# Fitting a minibinder to an HNH endonuclease

A protein surface rich in arginine and lysine poses an awkward chemical problem. Its long, charged side chains are comfortable in water, and a binder must compensate for any water it displaces. The site on this bacterial HNH endonuclease was such a surface, with acidic and aromatic residues mixed in across its helices and loops.

Target sequence: MDEEWSDDELRAAVHAYVEMQRNERTGTPFTKKSFYTRLSKQFGRSEKSFEFRMQNISYVLSVLGRDWITGLKPMRNVGAKNAAKIEAIFTELEGRKAVPVAAFEIDAHEAKKRRLARPTGTRKPSSTTAEITQHQRDPAVKAWVMQQATGNCECCNQPAPFNGADGSPFLEVHHVRHLADGGSDTVENAVALCPNCHRELHYGQGAKALVSSLYDRVGRLVRE

Starting minibinder, 63 residues: QFELPDGKDEEYLDSLMMKAGDAKDPKKRAYYLEEAYEVAKALGQEEIAEYLREMLEEIRAKQ

In silico complex, binder last:
Amino acid sequence: MDEEWSDDELRAAVHAYVEMQRNERTGTPFTKKSFYTRLSKQFGRSEKSFEFRMQNISYVLSVLGRDWITGLKPMRNVGAKNAAKIEAIFTELEGRKAVPVAAFEIDAHEAKKRRLARPTGTRKPSSTTAEITQHQRDPAVKAWVMQQATGNCECCNQPAPFNGADGSPFLEVHHVRHLADGGSDTVENAVALCPNCHRELHYGQGAKALVSSLYDRVGRLVRE
Amino acid sequence: QFELPDGKDEEYLDSLMMKAGDAKDPKKRAYYLEEAYEVAKALGQEEIAEYLREMLEEIRAKQ
């Protein structure tokens, strides 16, 4: 058995992860172990090795600000190279072209651990054009949710931190189940948030607990 | 960039954790976990180091 993971092994792990995510979302009964057993038989690696890889997939999703499976806590031993491969597989499955966000963020995180000389940077950074799939959104949903908020963040209940250029309270609409993960664009899945709470729900250490509290506090929300 | 003196980087840590996962002999598993723990500490990955420490304690408790 080769110590280096093949593209086929990583792809199979990501496909299994996505299937488990679907089962968790839909309430379909499953055990994580059954997926590890199937993968172990197919590729000859241990069930524990696949479990570690699943936690690495959770880490990549967490760096991207996306939901990850309950009980598969993110583990960052994956490194930038494998994280880029995992991200690429996700974007392929979702019909998108990847910009390597996870690898960039991991490299920046690792660089912060060092004392850095002042970098020169790049005077004329190159650019790449990519196709991005954007979900269409209903302006009436946004408008209605903003009206219900009455200028206050629906997560922290504080007033918007500032007004936008048009003079209105600055809040952002957040889809509690992310559109990228199949969440709906409905008032039952959308809240108006200050930028701090919005980023915390995507990237915060306690994001999952905060999401759960939103469902408890905002009566119109329906878990999807 | 932080250069590891003996090639002990995140890819090495990943390899050690996979070897620990694949090991069936508890002594082999503990050997890989001990090295992985030291590498995780050297890389400043305290959360991984704590997870590995807990796994080592479980193995040693059954010996």

All structures and binding effects described here came from computation rather than experiment. A script chose the substitutions, and each variant was compared with the best design so far, called the reference.

## 1. M18→D/L43→W/Q45→T

M18→D/L43→W/Q45→T weakened predicted binding. The substitutions lay in the binder's first helix, second helix and a loop, respectively. Neither this variant nor the starting design could be placed reliably on the target, so no contacts explained the loss.

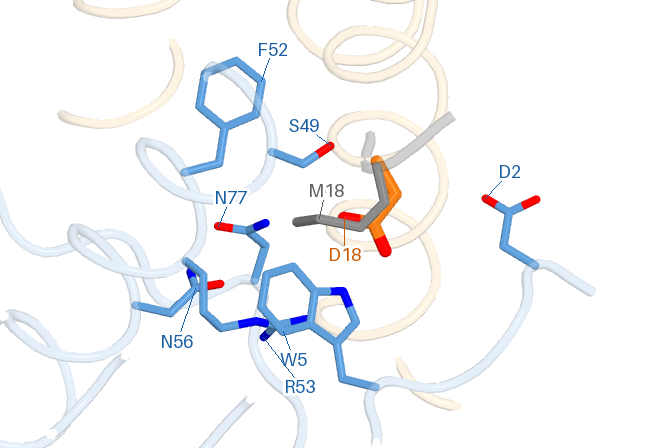
M18→D is shown with the old side chain gray, the new one orange, and target residues, including W5, S49 and R53, blue. Only one of the repeated predictions is pictured each time, with dashes for its possible hydrogen bonds; the discussion ignores those that don't recur across predictions.

## 2. E10→G

With E10→G, predicted binding stayed about the same. Removing this acidic side chain from the first helix left the binder's placement uncertain, and the starting design remained the reference.

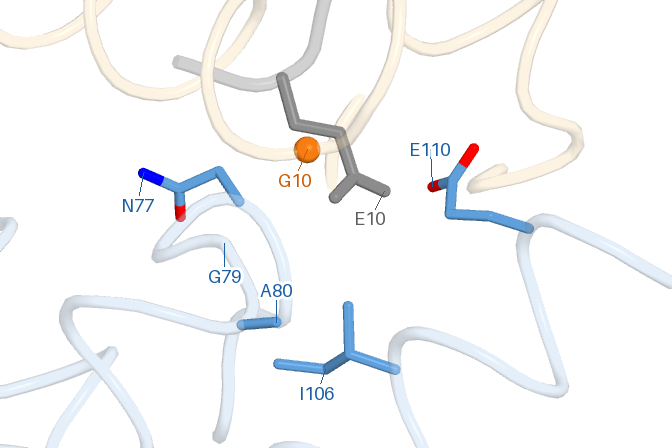
E10→G is shown with target N77, G79 and E110.

## 3. I48→S

I48→S made little difference to predicted binding. A small hydroxyl-bearing side chain replaced a branched hydrocarbon in the third helix, but no dependable binding geometry emerged, and the variant was set aside.

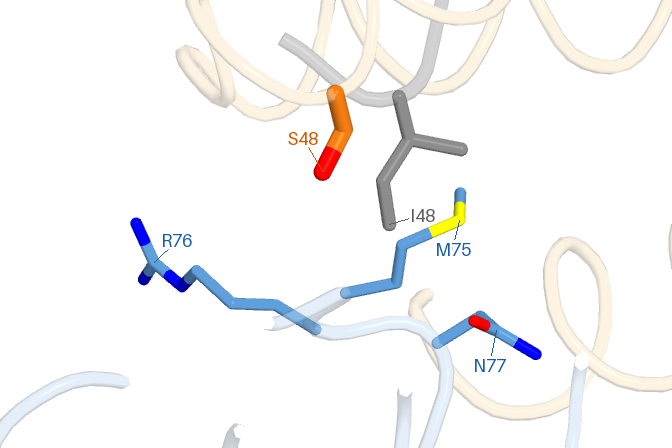
I48→S appears with target M75, R76 and N77.

## 4. E10→W

E10→W left predicted binding essentially unchanged. A large aromatic ring did no more than glycine to settle the binder on the target, so the reference stood.

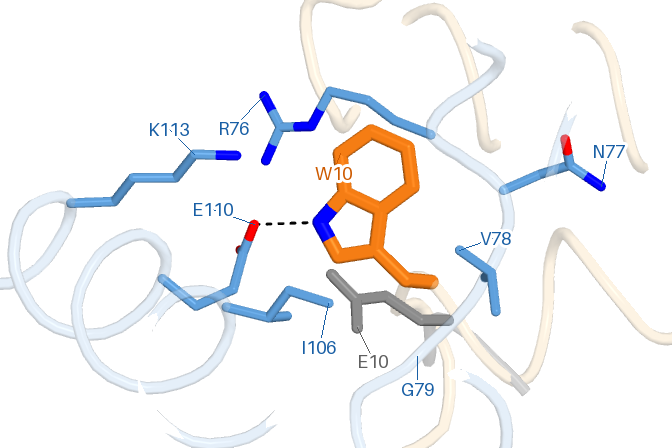
E10→W is drawn with target R76, E110 and K113.

## 5. Q1→G/D14→K

After Q1→G/D14→K, predicted binding was weaker. The pair removed the N-terminal side chain and reversed a charge in the first helix. With both complexes uncertain, the loss could not be traced to a contact.

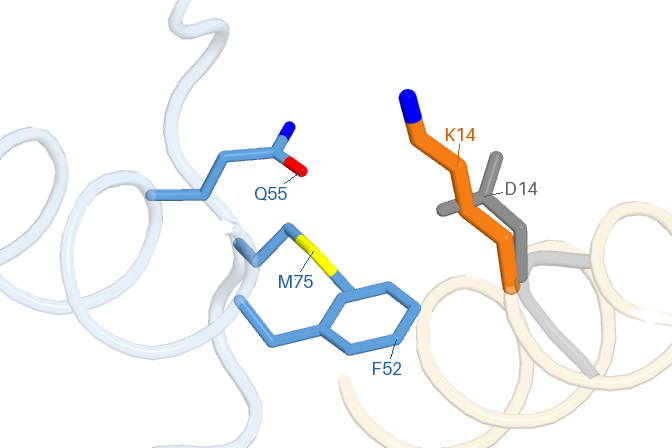
D14→K is shown with target F52, Q55 and M75, the old binder overlaid on the new pose.

## 6. E10→Y/E11→D/M55→F

E10→Y/E11→D/M55→F strengthened predicted binding and became the reference. The binder now had a credible position on the target.

In the first helix, Y10 lay against target R76, V78 and E110 and hydrogen-bonded to E110 and K113, while binder D11 grazed target G79, K81 and N82. In the third helix, F55 rested against target K48 and F52. Aromatic rings can cover both other rings and the hydrocarbon stems of charged residues, which may have helped, although no single substitution could be credited.

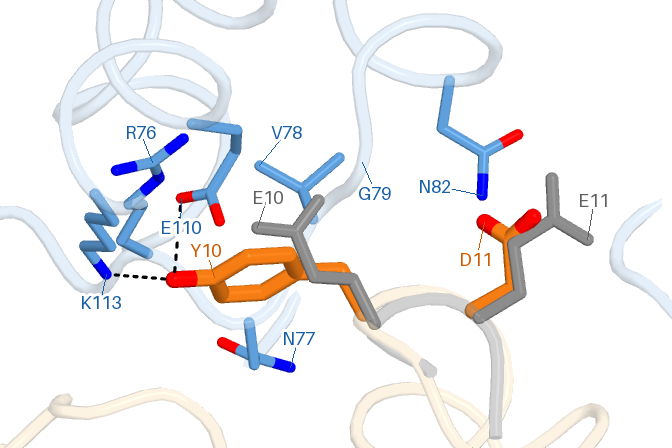
E10→Y and E11→D appear with target R76, G79, E110 and K113.

## 7. D22→L

D22→L made predicted binding far weaker. From the first helix, D22 had formed a salt bridge with target R45 and hydrogen bonds with target S46 and S49, including the S46 backbone. Leucine's side chain can do none of this, and the binder lost its defined placement. This lone substitution suggested that the carboxylate was an anchor.

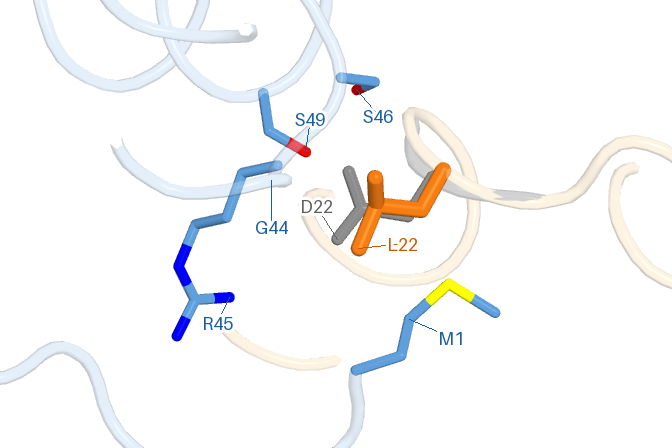
D22→L is overlaid on the earlier pose with target R45, S46 and S49.

## 8. L13→V/M18→L

Predicted binding weakened with L13→V/M18→L, both in the first helix. L13 had touched target N77, while M18 had lain against target W5, S49 and R53, its backbone hydrogen-bonding to S49. The variant's geometry was unreliable. Both replacements were still hydrophobic, so shape, or valine's poorer fit to helices, may have mattered.

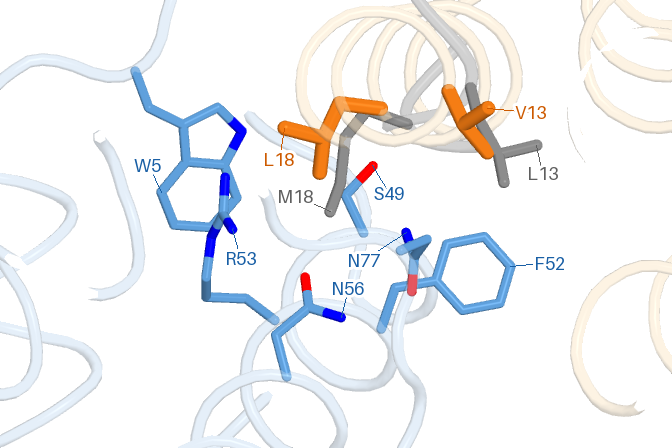
L13→V and M18→L are drawn with target W5, S49, R53 and N77.

## 9. M18→Q/I48→S

M18→Q/I48→S gave stronger predicted binding, and both substitutions were carried forward. Q18 kept only methionine's contact with target W5. I48 had pressed against target R76 and N77, whereas S48 merely brushed them and M75.

Elsewhere, binder D9 met target E110, and Y10 reached target I106 and traded its hydrogen bond with K113 for one with H109. Hydrogen bonds from binder D14 to target N77 and from the L43 backbone to target K113 disappeared. These mixed changes did not clearly explain the gain. I48→S had been neutral alone, but in a different background.

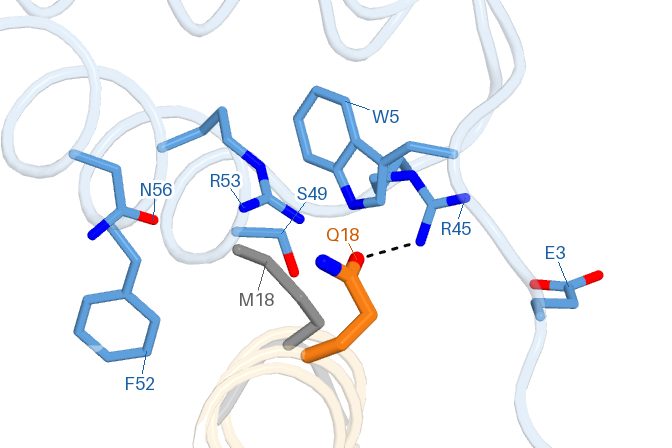
M18→Q appears with target W5, S49 and R53.

## 10. P5→F

With P5→F, predicted binding was much weaker. This loop proline had made no lasting target contact, yet replacing it left the complex ill-defined. Proline restricts the backbone, so it may have held the binder's loop in a useful shape.

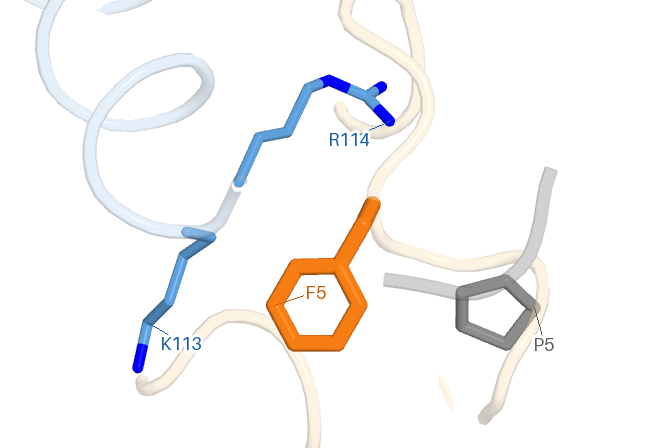
P5→F is overlaid on the earlier pose with target K113 and R114.

## 11. Y10→A/E47→L

Y10→A/E47→L left predicted binding about level, and the reference stood. A10 gave up tyrosine's contacts with target R76, I106 and H109, but still touched E110 and hydrogen-bonded to it through the binder backbone. Binder D11 gained contact with target G79 and a hydrogen bond to the K81 backbone, while binder D9 lost its packing against E110. In the third helix, L47 lost glutamate's hydrogen bond to target Q205. Gains and losses may have cancelled.

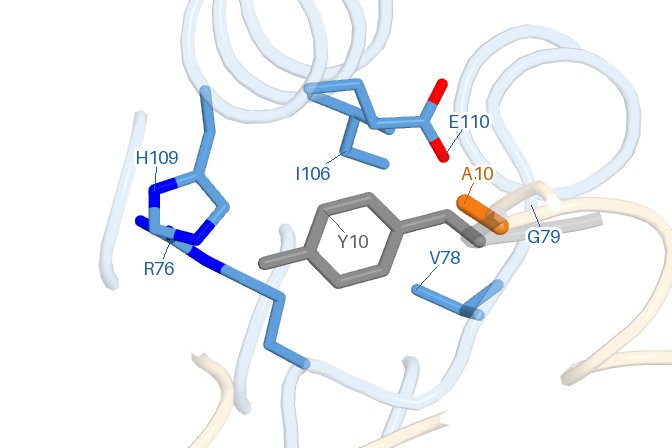
Y10→A is shown with target R76, I106, H109 and E110.

## 12. G44→Y/Q45→K/E47→V

G44→Y/Q45→K/E47→V sharply weakened predicted binding. In the loop before the third helix, G44 had skimmed target K113 and Q45 had leaned on target R76; nearby, E47 had hydrogen-bonded to target Q205. No trustworthy arrangement remained. A more positive binder facing basic residues, or the loss of a flexible glycine, could have been responsible.

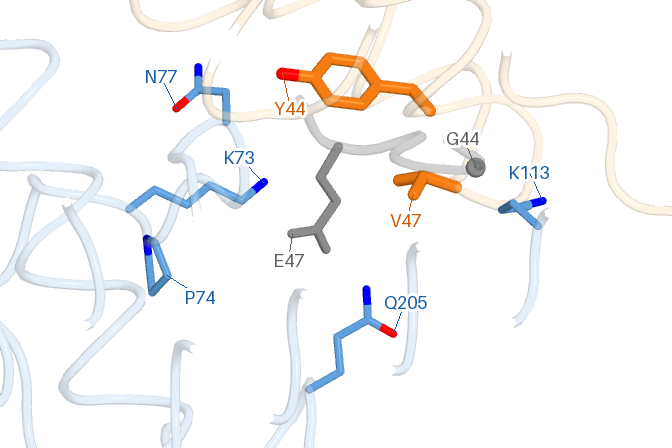
G44→Y and E47→V are overlaid on the earlier pose with target N77, K113 and Q205.

## 13. E3→L/Q18→R/L43→Q

For E3→L/Q18→R/L43→Q, predicted binding was far weaker. The binder's loop residue E3 had formed a salt bridge with target R115, Q18 had contacted target W5, and L43 had lightly met target H109 and K113. The variant could not be positioned with confidence. Removing an acid while adding arginine plausibly worsened the charge match, though the effects were not separable.

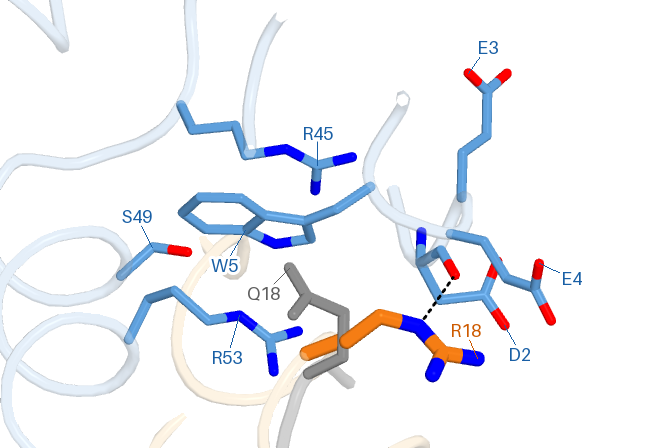
Q18→R is drawn with target W5, R45 and R53.

## 14. D14→Q/D22→S

D14→Q/D22→S greatly weakened predicted binding. Binder D14 had formed a salt bridge with target R53, nestled against V78 and G79, and hydrogen-bonded to N82 and the G79 backbone. Binder D22 had engaged target R45 and S49. The replacements were polar but neutral, and the placement became uncertain, suggesting that polarity could not stand in for charge at one or both positions.

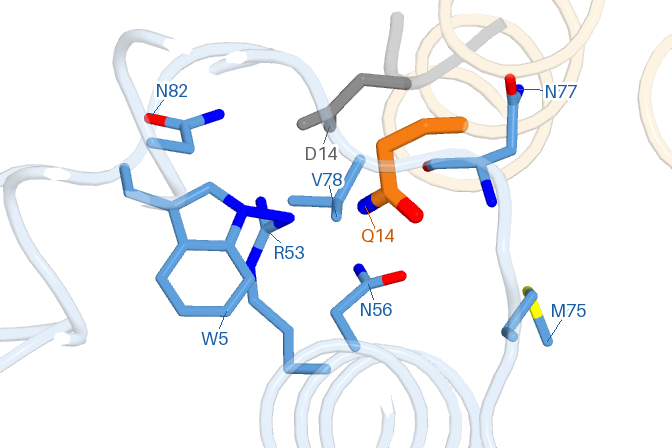
D14→Q appears with target R53, V78 and N82.

## 15. E3→D/L13→F/S15→E

E3→D/L13→F/S15→E produced weaker predicted binding. The shorter D3 lost the salt bridge to target R115. F13 added target R76 to leucine's contact with N77, and position 15, also in the first helix, had no consistent partner before or after. Binder Y10 gained contacts along target N77–G79 but lost its hydrogen bond to H109, and binder D9 parted from target E110. The added packing may not have repaid the lost polar interactions.

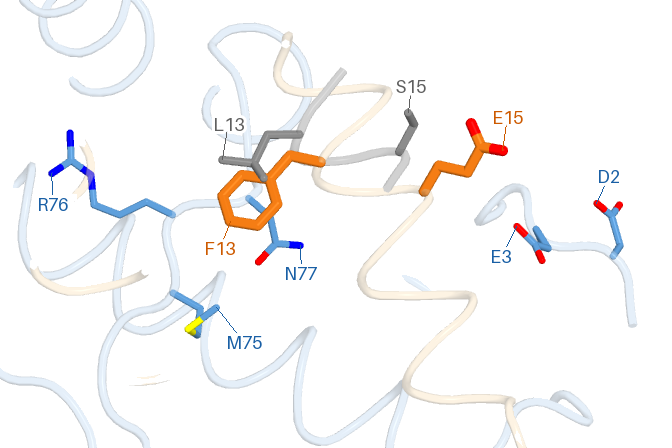
L13→F and S15→E are shown with target D2, E3, R76 and N77.

## 16. Y10→G

Predicted binding grew stronger with Y10→G, which became the reference. The ring's contacts with target R76, I106, H109 and E110 gave way to a hydrogen bond from the G10 backbone to E110. Binder D11 gained contact with target G79 and a hydrogen bond to the K81 backbone, and binder Q45 bonded to the target R76 backbone.

Removing bulk may have let neighbours settle against this target loop. Alanine had brought similar D11 contacts without a net gain, but alongside E47→L. Glycine had made no difference in variant 2, perhaps because there was no settled interface to refine.

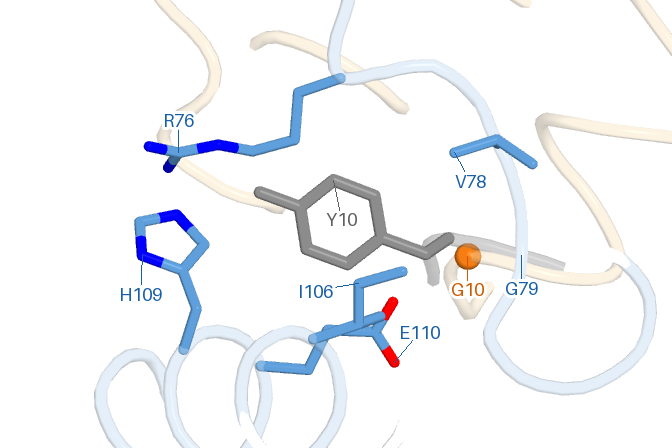
Y10→G is drawn with target R76, G79, H109 and E110.

## 17. D11→E/F55→Q

D11→E/F55→Q strengthened predicted binding, and both were kept. E11, the starting residue, preserved aspartate's contact with target G79 and its hydrogen bonds to the A80 and K81 backbone. Binder Q55 exchanged phenylalanine's packing against target K48 and F52 for a hydrogen bond to K48. Binder Y51 gained contact with target Q55, while D22 lost a bond to the target S46 backbone. An amide may have suited the lysine's charged tip, but its contribution was not isolated.

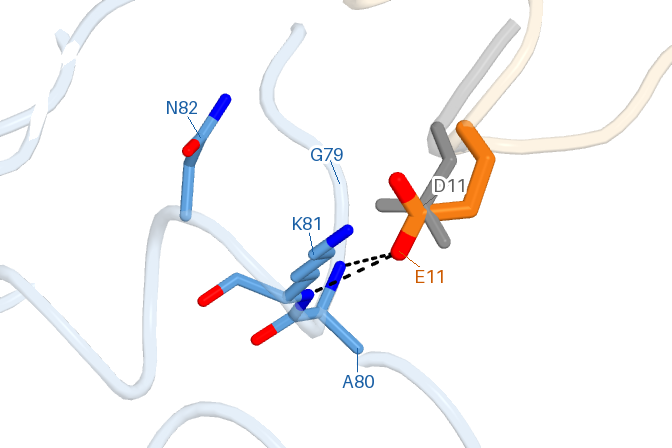
D11→E appears with target G79, A80, K81 and N82.

## What this target wants from a binder

Variant 17 was the best design overall, with a confidently modelled interface and far stronger predicted binding than the start. Its net substitutions were E10→G/M18→Q/I48→S/M55→Q.

Final sequence: QFELPDGKDGEYLDSLMQKAGDAKDPKKRAYYLEEAYEVAKALGQEESAEYLREQLEEIRAKQ

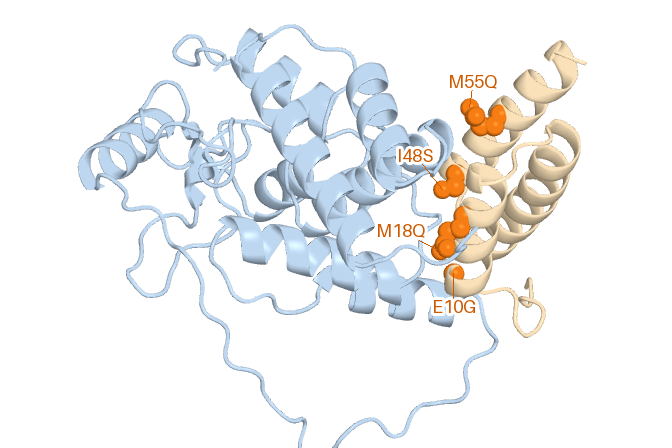
The final complex is shown with the target pale blue, the binder pale orange, and side chains differing from the start as orange spheres.

The predictions favored binder acids facing target arginines: D22 with R45, D14 with R53, and E3 with R115. The evidence was clearest for D22, the only one changed alone. They also favored hydrogen bonds to the target backbone from R76 to K81, supplied by binder E11, D14, Q45 and S48, with glycine at position 10 apparently leaving room.

Binder M17 and Y51 covered target F52, though neither was varied, and L13 lay against target N77. Glutamines at binder positions 18 and 55 met target W5 and K48, each having arrived with another substitution.

The predictions argued against replacing binder P5, and against combinations that neutralized the anchoring acids or added positive charge. Extra hydrophobic bulk was no dependable route to stronger predicted binding: both aromatic residues introduced with the first credible complex were eventually replaced.